# Varying an antibody against a GST N-terminal domain-containing protein

The target, a GST N-terminal domain-containing protein from Gammaproteobacteria: MLHWLTSLISKPLRRDPARQRQVDQETSRLALYQFPLCPFCIKVNRVIRKLNLKIEQRNAASDPNWADELQQLGGKLQTPCLKIEQKDGDRWLYESDDIIRYLRQRFATSRDLSKDHIA

The starting Fv, with heavy (HC) and light (LC) chains each numbered sequentially: VH: QVQLVQSGAEVKKTGSSVKVSCKASGYDFDSLAIHWVRQAPGQALEWMGHFLIGAGLAKYNDKFKGRVTLTVDRSMSTAYMELSSLRSEDTAMYYCKTIIRGFEYWGQGTMVTVSS VL: DIVMTQSPDSLAVSLGERATINCKSSQSLLFSPSNTNRLTWYQQKPGQPPKLLIYWASNRASGVPDRFSGSGSGTDFTLTISSLQAEDVAVYYCQNTLQLPFTFGQGTKVEIK

Predicted starting complex, target first:
């Protein structure tokens, strides 16, 4: 899984159009609170690009309103943090490795990667 | 227990500088935004600036025209506010504060008295 | 800078009666992306640091009694104490928390009549 995905690292993942529309609908419920120059935030954003995800970017360093939301609702002013909108309330996912694991589990499934296996 | 403890009262002459410390305990220091607010005797509150510790970023009220410098010492979990070129109108109580999940925590205040 | 203007400057209210404090901002405090008004209310008793009462115009902070409520939007905001208690004697401040600098109103002193 990982080694063939790394062979595509220079280009974003391409999905069939129907799956990409579904992914874009699902990622519209996500937002990444981030400091743009933070290495951990950069790491997460590289995965977002590689997985061809459209996730709203909320710059908590330049806009005090995003910092305030992260602190009030997320509970700590630490980035990266992925806000996951859910029916029963929002989930605030901290730690870059946990965010990356979540994104890969949800958006790098066999259906998402099926075209990448065609030689 | 989250707690902010400030340094003691200061008596200063005009033209000098003061550096107030704010030691944080009971929470991850790197996850804090430390705000500095002052209040002259009998007057309203005045926001001076804040430091986003995780970003290493300070932002200031331009009213102070670069006389305020905010710094942190992560090894000591301590934030500092330095005010230079002191004037008599800088006589005030100086507070640090932070917000954690709907709770606001304030330091006890540091009285700075400036006389000629 | 956003100018915050409170009214009245001083208010005397009988125990158990309603106290109403108004705050006007020179610009809208609406943070459009989240549809929240970034106005904060503080209580300050003599010799004490300020205490957070209300954030984002209407959200009561933890541990704040139900008699305190905030309302309003845009440029016009109200803090209401539905039944004034003796311990509510204090100065009350609104604060712009939308954009730097985070300016305060001049304060409203609430006293027992």
């Amino acid at each position: 899984m990982l080694h063939w995905l790394t062979s595509l690292i220079s280009k974003p993942l391409r999905r069939d159009p129907a799956r990409q529309r579904q992914v874009d609908q699902e990622t519209s419920r996500l937002a990444l609170y981030q400091f743009p120059l933070c290495p951990f935030c950069i790491k997460v954003n590289r995965v977002i690009r590689k997985l061809n995800l459209k996730i709203e970017q909320r710059n908590a360093a330049s806009d005090p309103n995003w910092a305030d939301e992260l602190q009030q609702l997320g509970g700590k002013l630490q980035t990266p943090c992925l806000k996951i909108e859910q029916k029963d309330g929002d989930r605030w996912l901290y730690e870059s490795d946990d965010i990356i694991r979540y994104l890969r589990q949800r958006f790098a499934t066999s259906r998402d990667l099926s075209k990448d296996h065609i030689a | 227990q989250v707690q902010l403890v400030q340094s003691g009262a200061e008596v200063k002459k005009t033209g000098s500088s003061v550096k107030v410390s704010c030691k944080a305990s009971g929470y991850d220091f790197d996850s804090l935004a430390i705000h500095w607010v002052r209040q002259a005797p009998g007057q309203a509150l005045e926001w001076m600036g804040h430091f986003l510790i995780g970003a290493g970023l300070a932002k200031y009220n331009d009213k102070f025209k670069g006389r305020v410098t905010l710094t942190v010492d992560r090894s000591m979990s301590t934030a500092y506010m330095e005010l230079s070129s002191l004037r008599s109108e800088d006589t005030a109580m100086y507070y640090c504060k932070t917000i954690i999940r709907g709770f606001e925590y304030w330091g006890q205040g540091t009285m700075v008295t400036v006389s000629s | 800078d956003i100018v915050m203007t409170q009214s009245p400057d001083s208010l005397a209210v009988s125990l158990g009666e309603r106290a109403t404090i108004n705050c006007k901002s020179s610009q809208s405090l609406l943070f459009s992306p989240s549809n929240t008004n970034r106005l904060t209310w503080y209580q300050q008793k003599p010799g004490q640091p300020p205490k957070l009462l209300i954030y984002w115009a209407s959200n009561r902070a933890s541990g704040v009694p139900d008699r305190f409520s905030g309302s309003g939007s845009g440029t016009d905001f109200t803090l209401t104490i539905s039944s004034l208690q003796a311990e509510d004697v204090a100065v009350y401040y609104c604060q712009n928390t939308l954009q730097l600098p985070f300016t305060f109103g001049q304060g409203t002193k609430v006293e027992i009549k």

All structures here are computer models, and every binding effect is predicted from them, not measured.

## LC Trp56Arg

LC Trp56, in CDR-L2, hydrogen-bonds to target Asp68 and lies against Asp68, Glu69, Gln72 and Leu73. Is predicted binding stronger or weaker with arginine?

Weaker. Arginine makes a salt bridge with Asp68 and a hydrogen bond to Gln72, but these apparently cannot replace the broad ring's coverage of the helix.

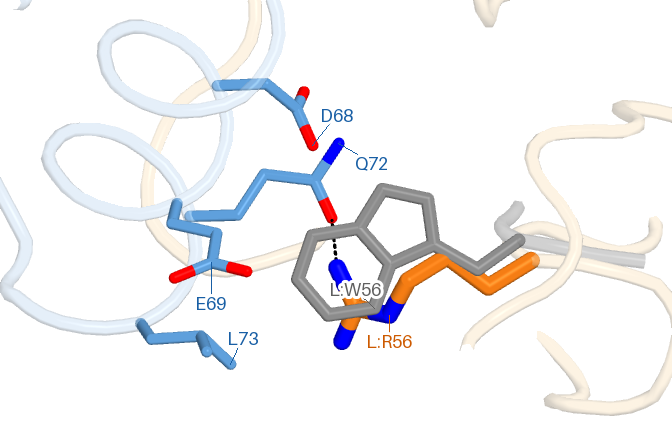
LC Trp56Arg beside target Asp68, Glu69, Gln72 and Leu73, with the old side chain gray, the new orange and the target blue. These views use one predicted model apiece and draw its polar contacts as dashes; the text follows the consensus of the predictions, so the two can differ.

## HC Leu52Ile

HC Leu52, in CDR-H2, rests against target Leu77. What is the expected effect of isoleucine?

Essentially none. It keeps Leu77 and adds target Phe35, so either hydrophobic shape seems to serve.

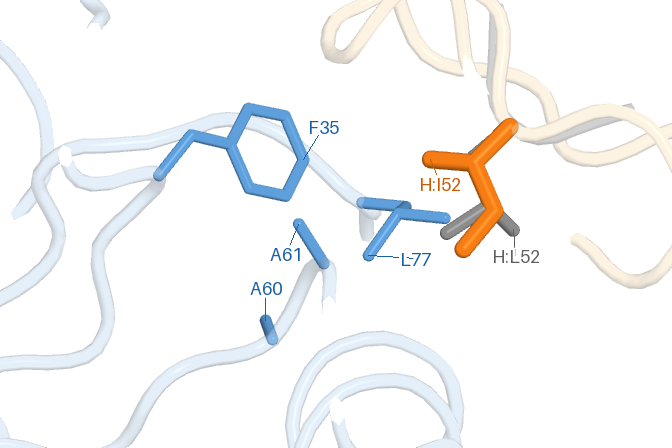
HC Leu52Ile with target Phe35, Ala60, Ala61 and Leu77.

## LC Tyr55Arg

The framework residue LC Tyr55 leans on target Gln72. Would arginine tighten or loosen the modelled grip?

Neither, likely. Arginine only grazes Gln72, suggesting that the ring's contact is dispensable.

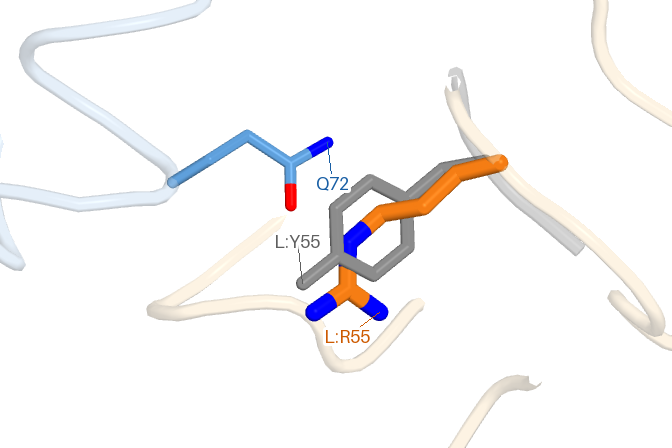
LC Tyr55Arg near target Gln72.

## HC Tyr27Val/LC Phe31Trp/LC Arg38Ile

HC Tyr27 hydrogen-bonds to target Gly75's backbone and touches Lys76. LC Phe31 covers target Asn65 and Trp66, while LC Arg38 hydrogen-bonds to Asn65 and forms salt bridges with Asp68 and Glu69. What are these mutations likely to do?

Greatly diminish predicted binding. No reliable pose emerges. Losing the positive charge beside the target's acids is a plausible cause, though the mutations cannot be separated.

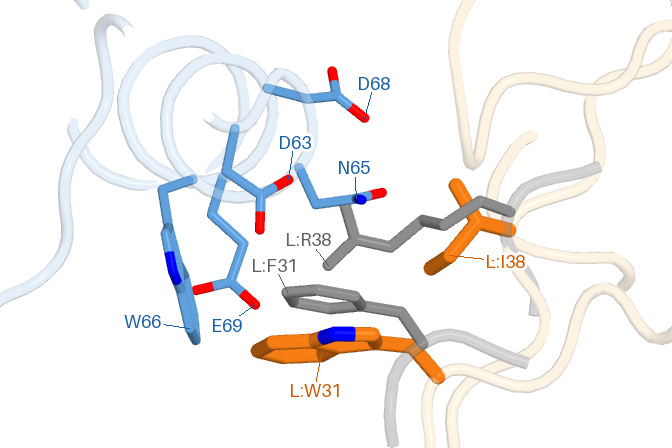
LC Phe31Trp/Arg38Ile laid onto the parent's pose, with target Asp63, Asn65, Trp66, Asp68 and Glu69.

## HC Ile99Lys

HC Ile99, in CDR-H3, hydrogen-bonds to target Gln71 through its backbone. Does lysine make computed binding stronger or weaker?

Stronger, and this variant becomes the parent. Lysine keeps that bond, adding a salt bridge to Asp68 and a hydrogen bond to Gln72. A long polar side chain probably suits this polar stretch of helix better than a hydrocarbon.

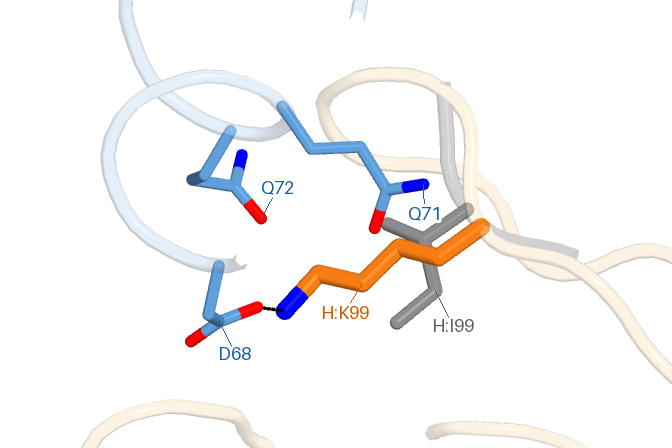
HC Ile99Lys with target Asp68, Gln71 and Gln72.

## HC Lys59Ser/Thr98Phe/Lys99Arg

HC Lys59 hydrogen-bonds to the backbone of target Ala61 and Ser62, HC Thr98 has no lasting contact, and HC Lys99 engages Asp68, Gln71 and Gln72. What effect should we expect?

Little or none. HC Ser59 and Phe98 make no stable contact, and HC Arg99 only brushes lysine's partners. New contacts from HC Leu52 to target Leu77 and HC Arg101 to Gln71 may compensate.

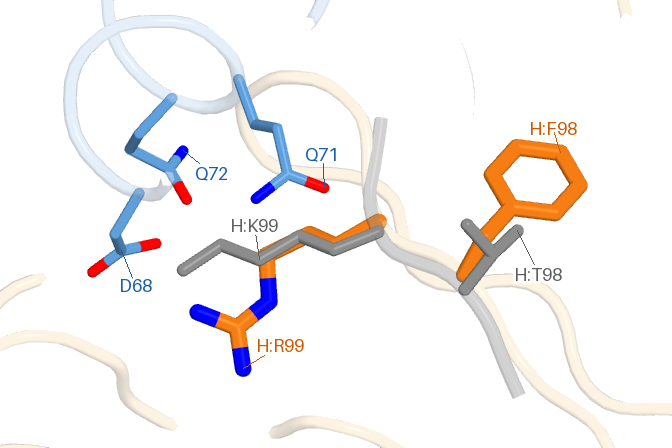
HC Lys99Arg/Thr98Phe with target Asp68, Gln71 and Gln72.

## HC Ile100Asn/LC Ser34Gly/LC Phe102Leu

HC Ile100 skims target Gly75, LC Ser34 hydrogen-bonds to Glu69, and LC Phe102 sits against Pro64. Would these mutations tighten or loosen the predicted grip?

Loosen it. HC Asn100 stays marginal, while both smaller LC residues lose their contacts. The missing hydroxyl, the missing ring or both may be responsible.

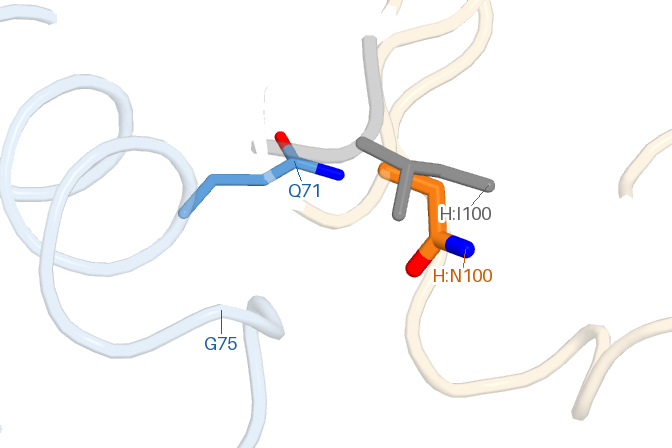
HC Ile100Asn with target Gln71 and Gly75.

## HC Ala33Gly/Ile100Val/Arg101Gly

HC Ala33 and Ile100 lightly touch target Leu77 and Gly75, respectively. HC Arg101 lies against Gly75 and hydrogen-bonds to Gln72 and the Leu73 backbone. What is trimming them likely to do?

Next to nothing, by prediction. The light contacts persist, and HC Gly101 bonds backbone to backbone with Gly75, an interaction that needs no side chain.

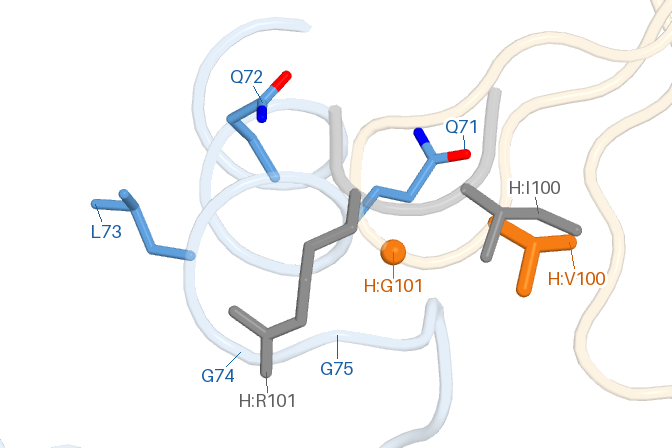
HC Arg101Gly/Ile100Val with target Gln71, Gln72, Leu73, Gly74 and Gly75.

## LC Phe31Leu

LC Phe31, in CDR-L1, covers target Asn65 and Trp66. Is modelled binding stronger or weaker with leucine?

Weaker. Leucine retains Asn65 but loses Trp66. Phenylalanine's reach and flat face probably matter here, beyond simply being hydrophobic.

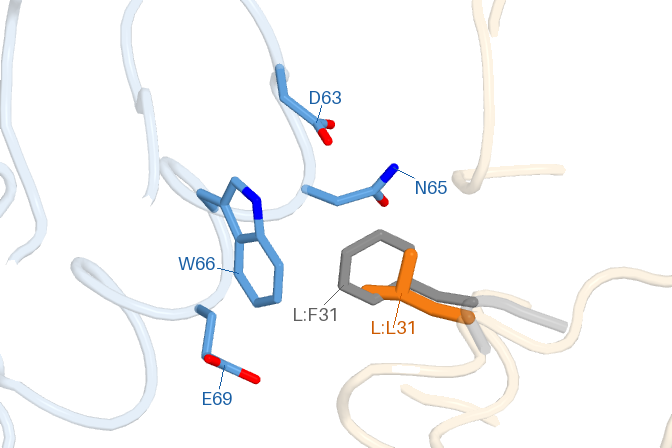
LC Phe31Leu with target Asp63, Asn65, Trp66 and Glu69.

## HC Tyr27Asp

HC Tyr27, in CDR-H1, hydrogen-bonds to the backbone of target Gly75. What is aspartate's expected effect?

No appreciable change. Aspartate finds no lasting partner, even with target Lys76 nearby. HC Arg101 picks up a backbone bond to Gly75, perhaps making tyrosine expendable.

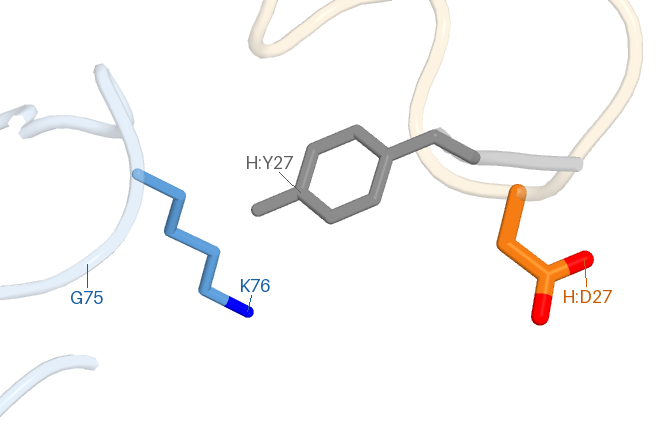
HC Tyr27Asp with target Gly75 and Lys76.

## HC Arg101Gly

HC Arg101 contacts target Gln72, Leu73 and Gly75. Would glycine, now on its own, tighten or loosen the computed grip?

Probably neither. Its backbone hydrogen-bonds to those of target Gln71 and Gly75, suggesting that the main chain is enough at this CDR-H3 position.

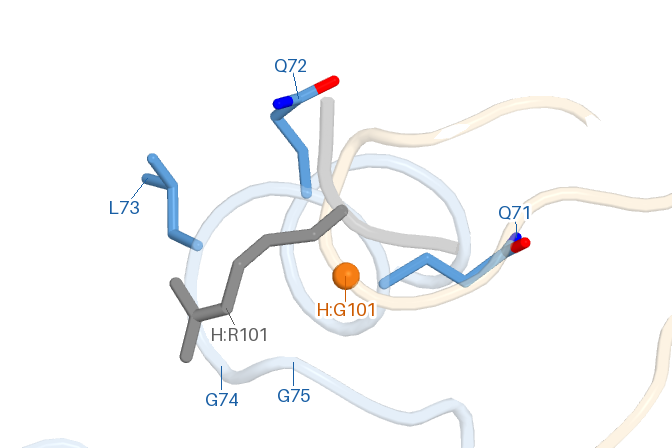
HC Arg101Gly with target Gln71, Gln72, Leu73, Gly74 and Gly75.

## HC Ala55Gly/LC Arg38Ser/LC Leu98Tyr

HC Ala55 touches target Phe35. LC Arg38 bonds to Asn65, Asp68 and Glu69, and LC Leu98's backbone bonds to Asn65. What are these mutations likely to do?

Sharply reduce predicted binding. LC Ser38 and Tyr98 both hydrogen-bond to Asn65, but arginine's salt bridges vanish and HC Gly55 scarcely reaches Phe35. The lost charge is again a suspect, though not isolated.

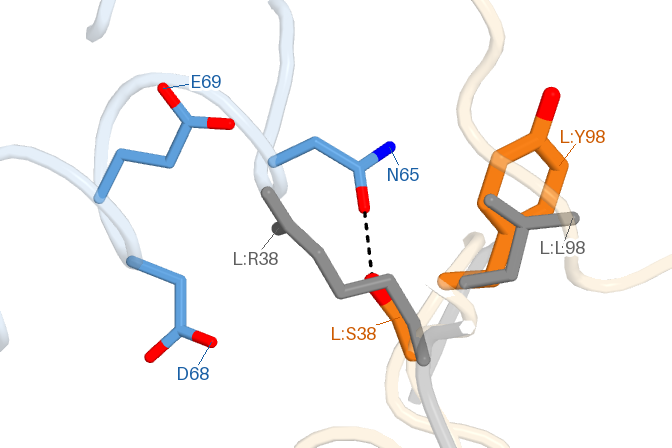
LC Arg38Ser/Leu98Tyr with target Asn65, Asp68 and Glu69.

## HC Ser31Asn/HC Lys99Gln/LC Tyr55Glu

HC Ser31 grazes target Lys76, Leu77 and Gln78. HC Lys99 engages Asp68, Gln71 and Gln72, and LC Tyr55 touches and hydrogen-bonds to Gln72. Is predicted binding stronger or weaker?

About equal. HC Gln99 loses the salt bridge, and LC Glu55 puts negative charge near Asp68. HC Asn31 meets Leu77 and hydrogen-bonds to Gln78, possibly offsetting both.

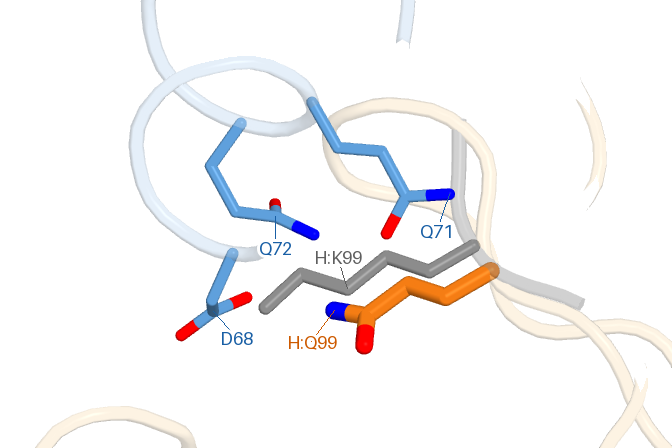
HC Lys99Gln with target Asp68, Gln71 and Gln72.

## HC Arg101Ser

HC Arg101 hydrogen-bonds to target Gln72 and Leu73 and rests against Gly75. What should we expect from serine?

Much the same predicted binding. Serine hydrogen-bonds to the Gly75 backbone. As with glycine, arginine's length and charge appear unnecessary.

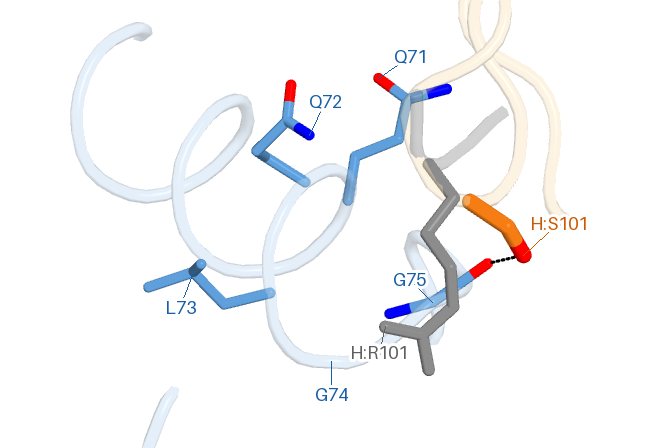
HC Arg101Ser with target Gln71, Gln72, Leu73, Gly74 and Gly75.

## HC Lys59Asn/LC Tyr55Trp/LC Trp56Ala

HC Lys59 bonds to the backbone of target Ala61 and Ser62. LC Tyr55 holds Gln72, while LC Trp56 bonds to Asp68 and covers Glu69, Gln72 and Leu73. Would these mutations tighten or loosen the modelled grip?

Loosen it. HC Asn59 and LC Ala56 lose contact. LC Trp55 reaches Gln72 and Leu73, but a tryptophan next door seemingly cannot stand in for the original.

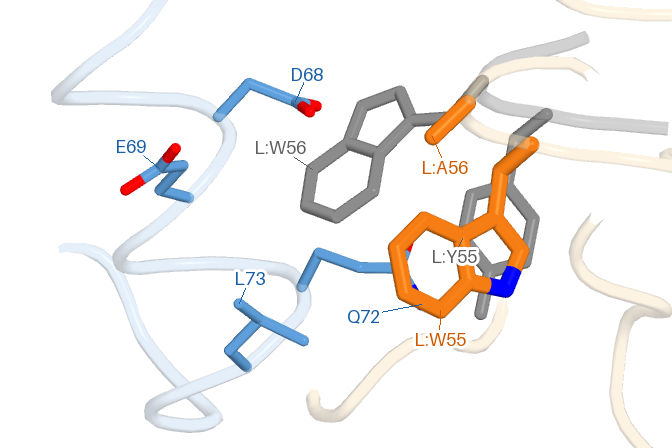
LC Trp56Ala/Tyr55Trp with target Asp68, Glu69, Gln72 and Leu73.

## HC Ser31Leu/HC Gly102Ser/LC Leu98His

HC Ser31 only skims target Lys76, Leu77 and Gln78, as HC Gly102 does Gln72. LC Leu98, in CDR-L3, bonds to Asn65 through its backbone. What are these mutations likely to do?

Enhance predicted binding, making this the new parent. HC Leu31 settles against Lys76 and Gln78, HC Ser102 hydrogen-bonds to Gln72, and LC His98 adds a side-chain bond to Asn65. Each plausibly uses surface that was loosely engaged, but none can be credited alone.

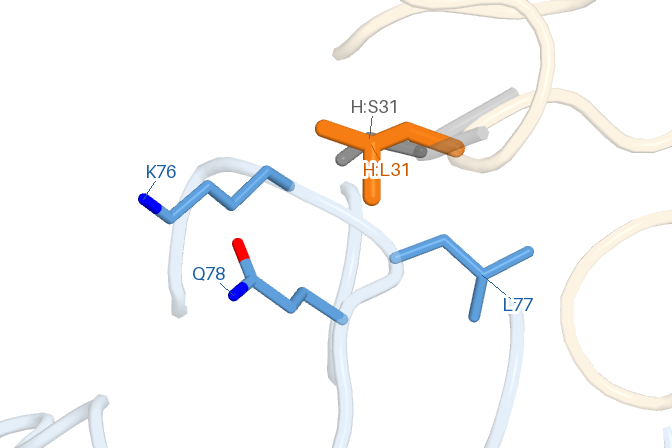
HC Ser31Leu with target Lys76, Leu77 and Gln78.

## LC Arg38Met

In this parent, LC Arg38 lies against target Asn65, bonds to its backbone and forms a salt bridge with Glu69. Is computed binding stronger or weaker with methionine?

Far weaker. The pose shifts, and methionine merely brushes Asp68. It is long and flexible too, so arginine's charged, hydrogen-bonding tip is probably what matters.

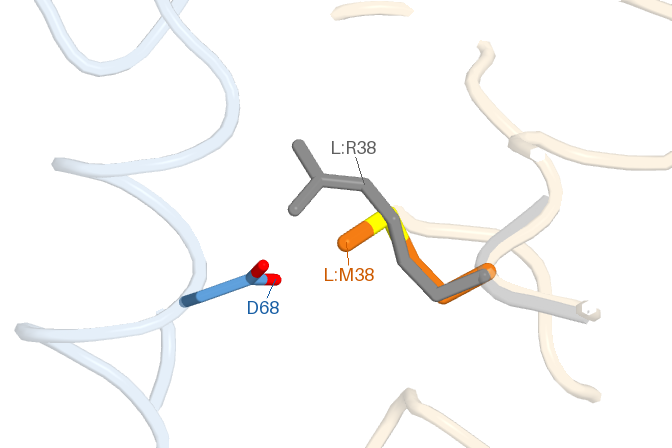
LC Arg38Met near target Asp68, with the parent laid onto the new pose.

## What this target wants

The best design carries HC Ser31Leu/Ile99Lys/Gly102Ser and LC Leu98His. It has a confidently modelled interface and is predicted to bind far better than the start.

Its sequence: VH: QVQLVQSGAEVKKTGSSVKVSCKASGYDFDLLAIHWVRQAPGQALEWMGHFLIGAGLAKYNDKFKGRVTLTVDRSMSTAYMELSSLRSEDTAMYYCKTKIRSFEYWGQGTMVTVSS VL: DIVMTQSPDSLAVSLGERATINCKSSQSLLFSPSNTNRLTWYQQKPGQPPKLLIYWASNRASGVPDRFSGSGSGTDFTLTISSLQAEDVAVYYCQNTHQLPFTFGQGTKVEIK

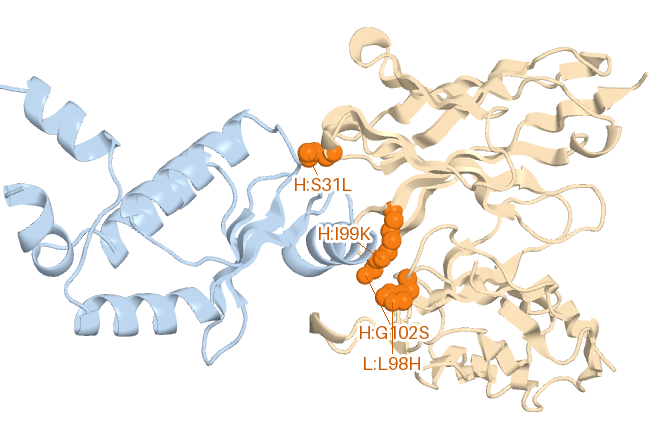
The final complex, with the target pale blue, the binder pale orange and side chains that differ from the start as orange spheres.

The predictions favor a firm hold on the target's helical surface from Pro64 to Leu73. Above all, they favor LC Arg38 facing target Asn65 and Glu69, since every variant replacing it fares far worse. They also favor LC Trp56 across the helix and LC Phe31 against target Trp66. LC Ser34 and Phe102 may be worth keeping, though they were only changed together.

The gains come from lysine in place of isoleucine at HC 99, beside target Asp68 and Gln72, and from the combination of hydrophobic HC Leu31 with hydrogen-bonding HC Ser102 and LC His98. HC 27, 52 and 101 and LC 55 tolerate some substitution.

The changes to avoid, by these predictions, are removing the positive charge at LC 38 and giving up the aromatic rings at LC 31 and 56, even for a new salt bridge.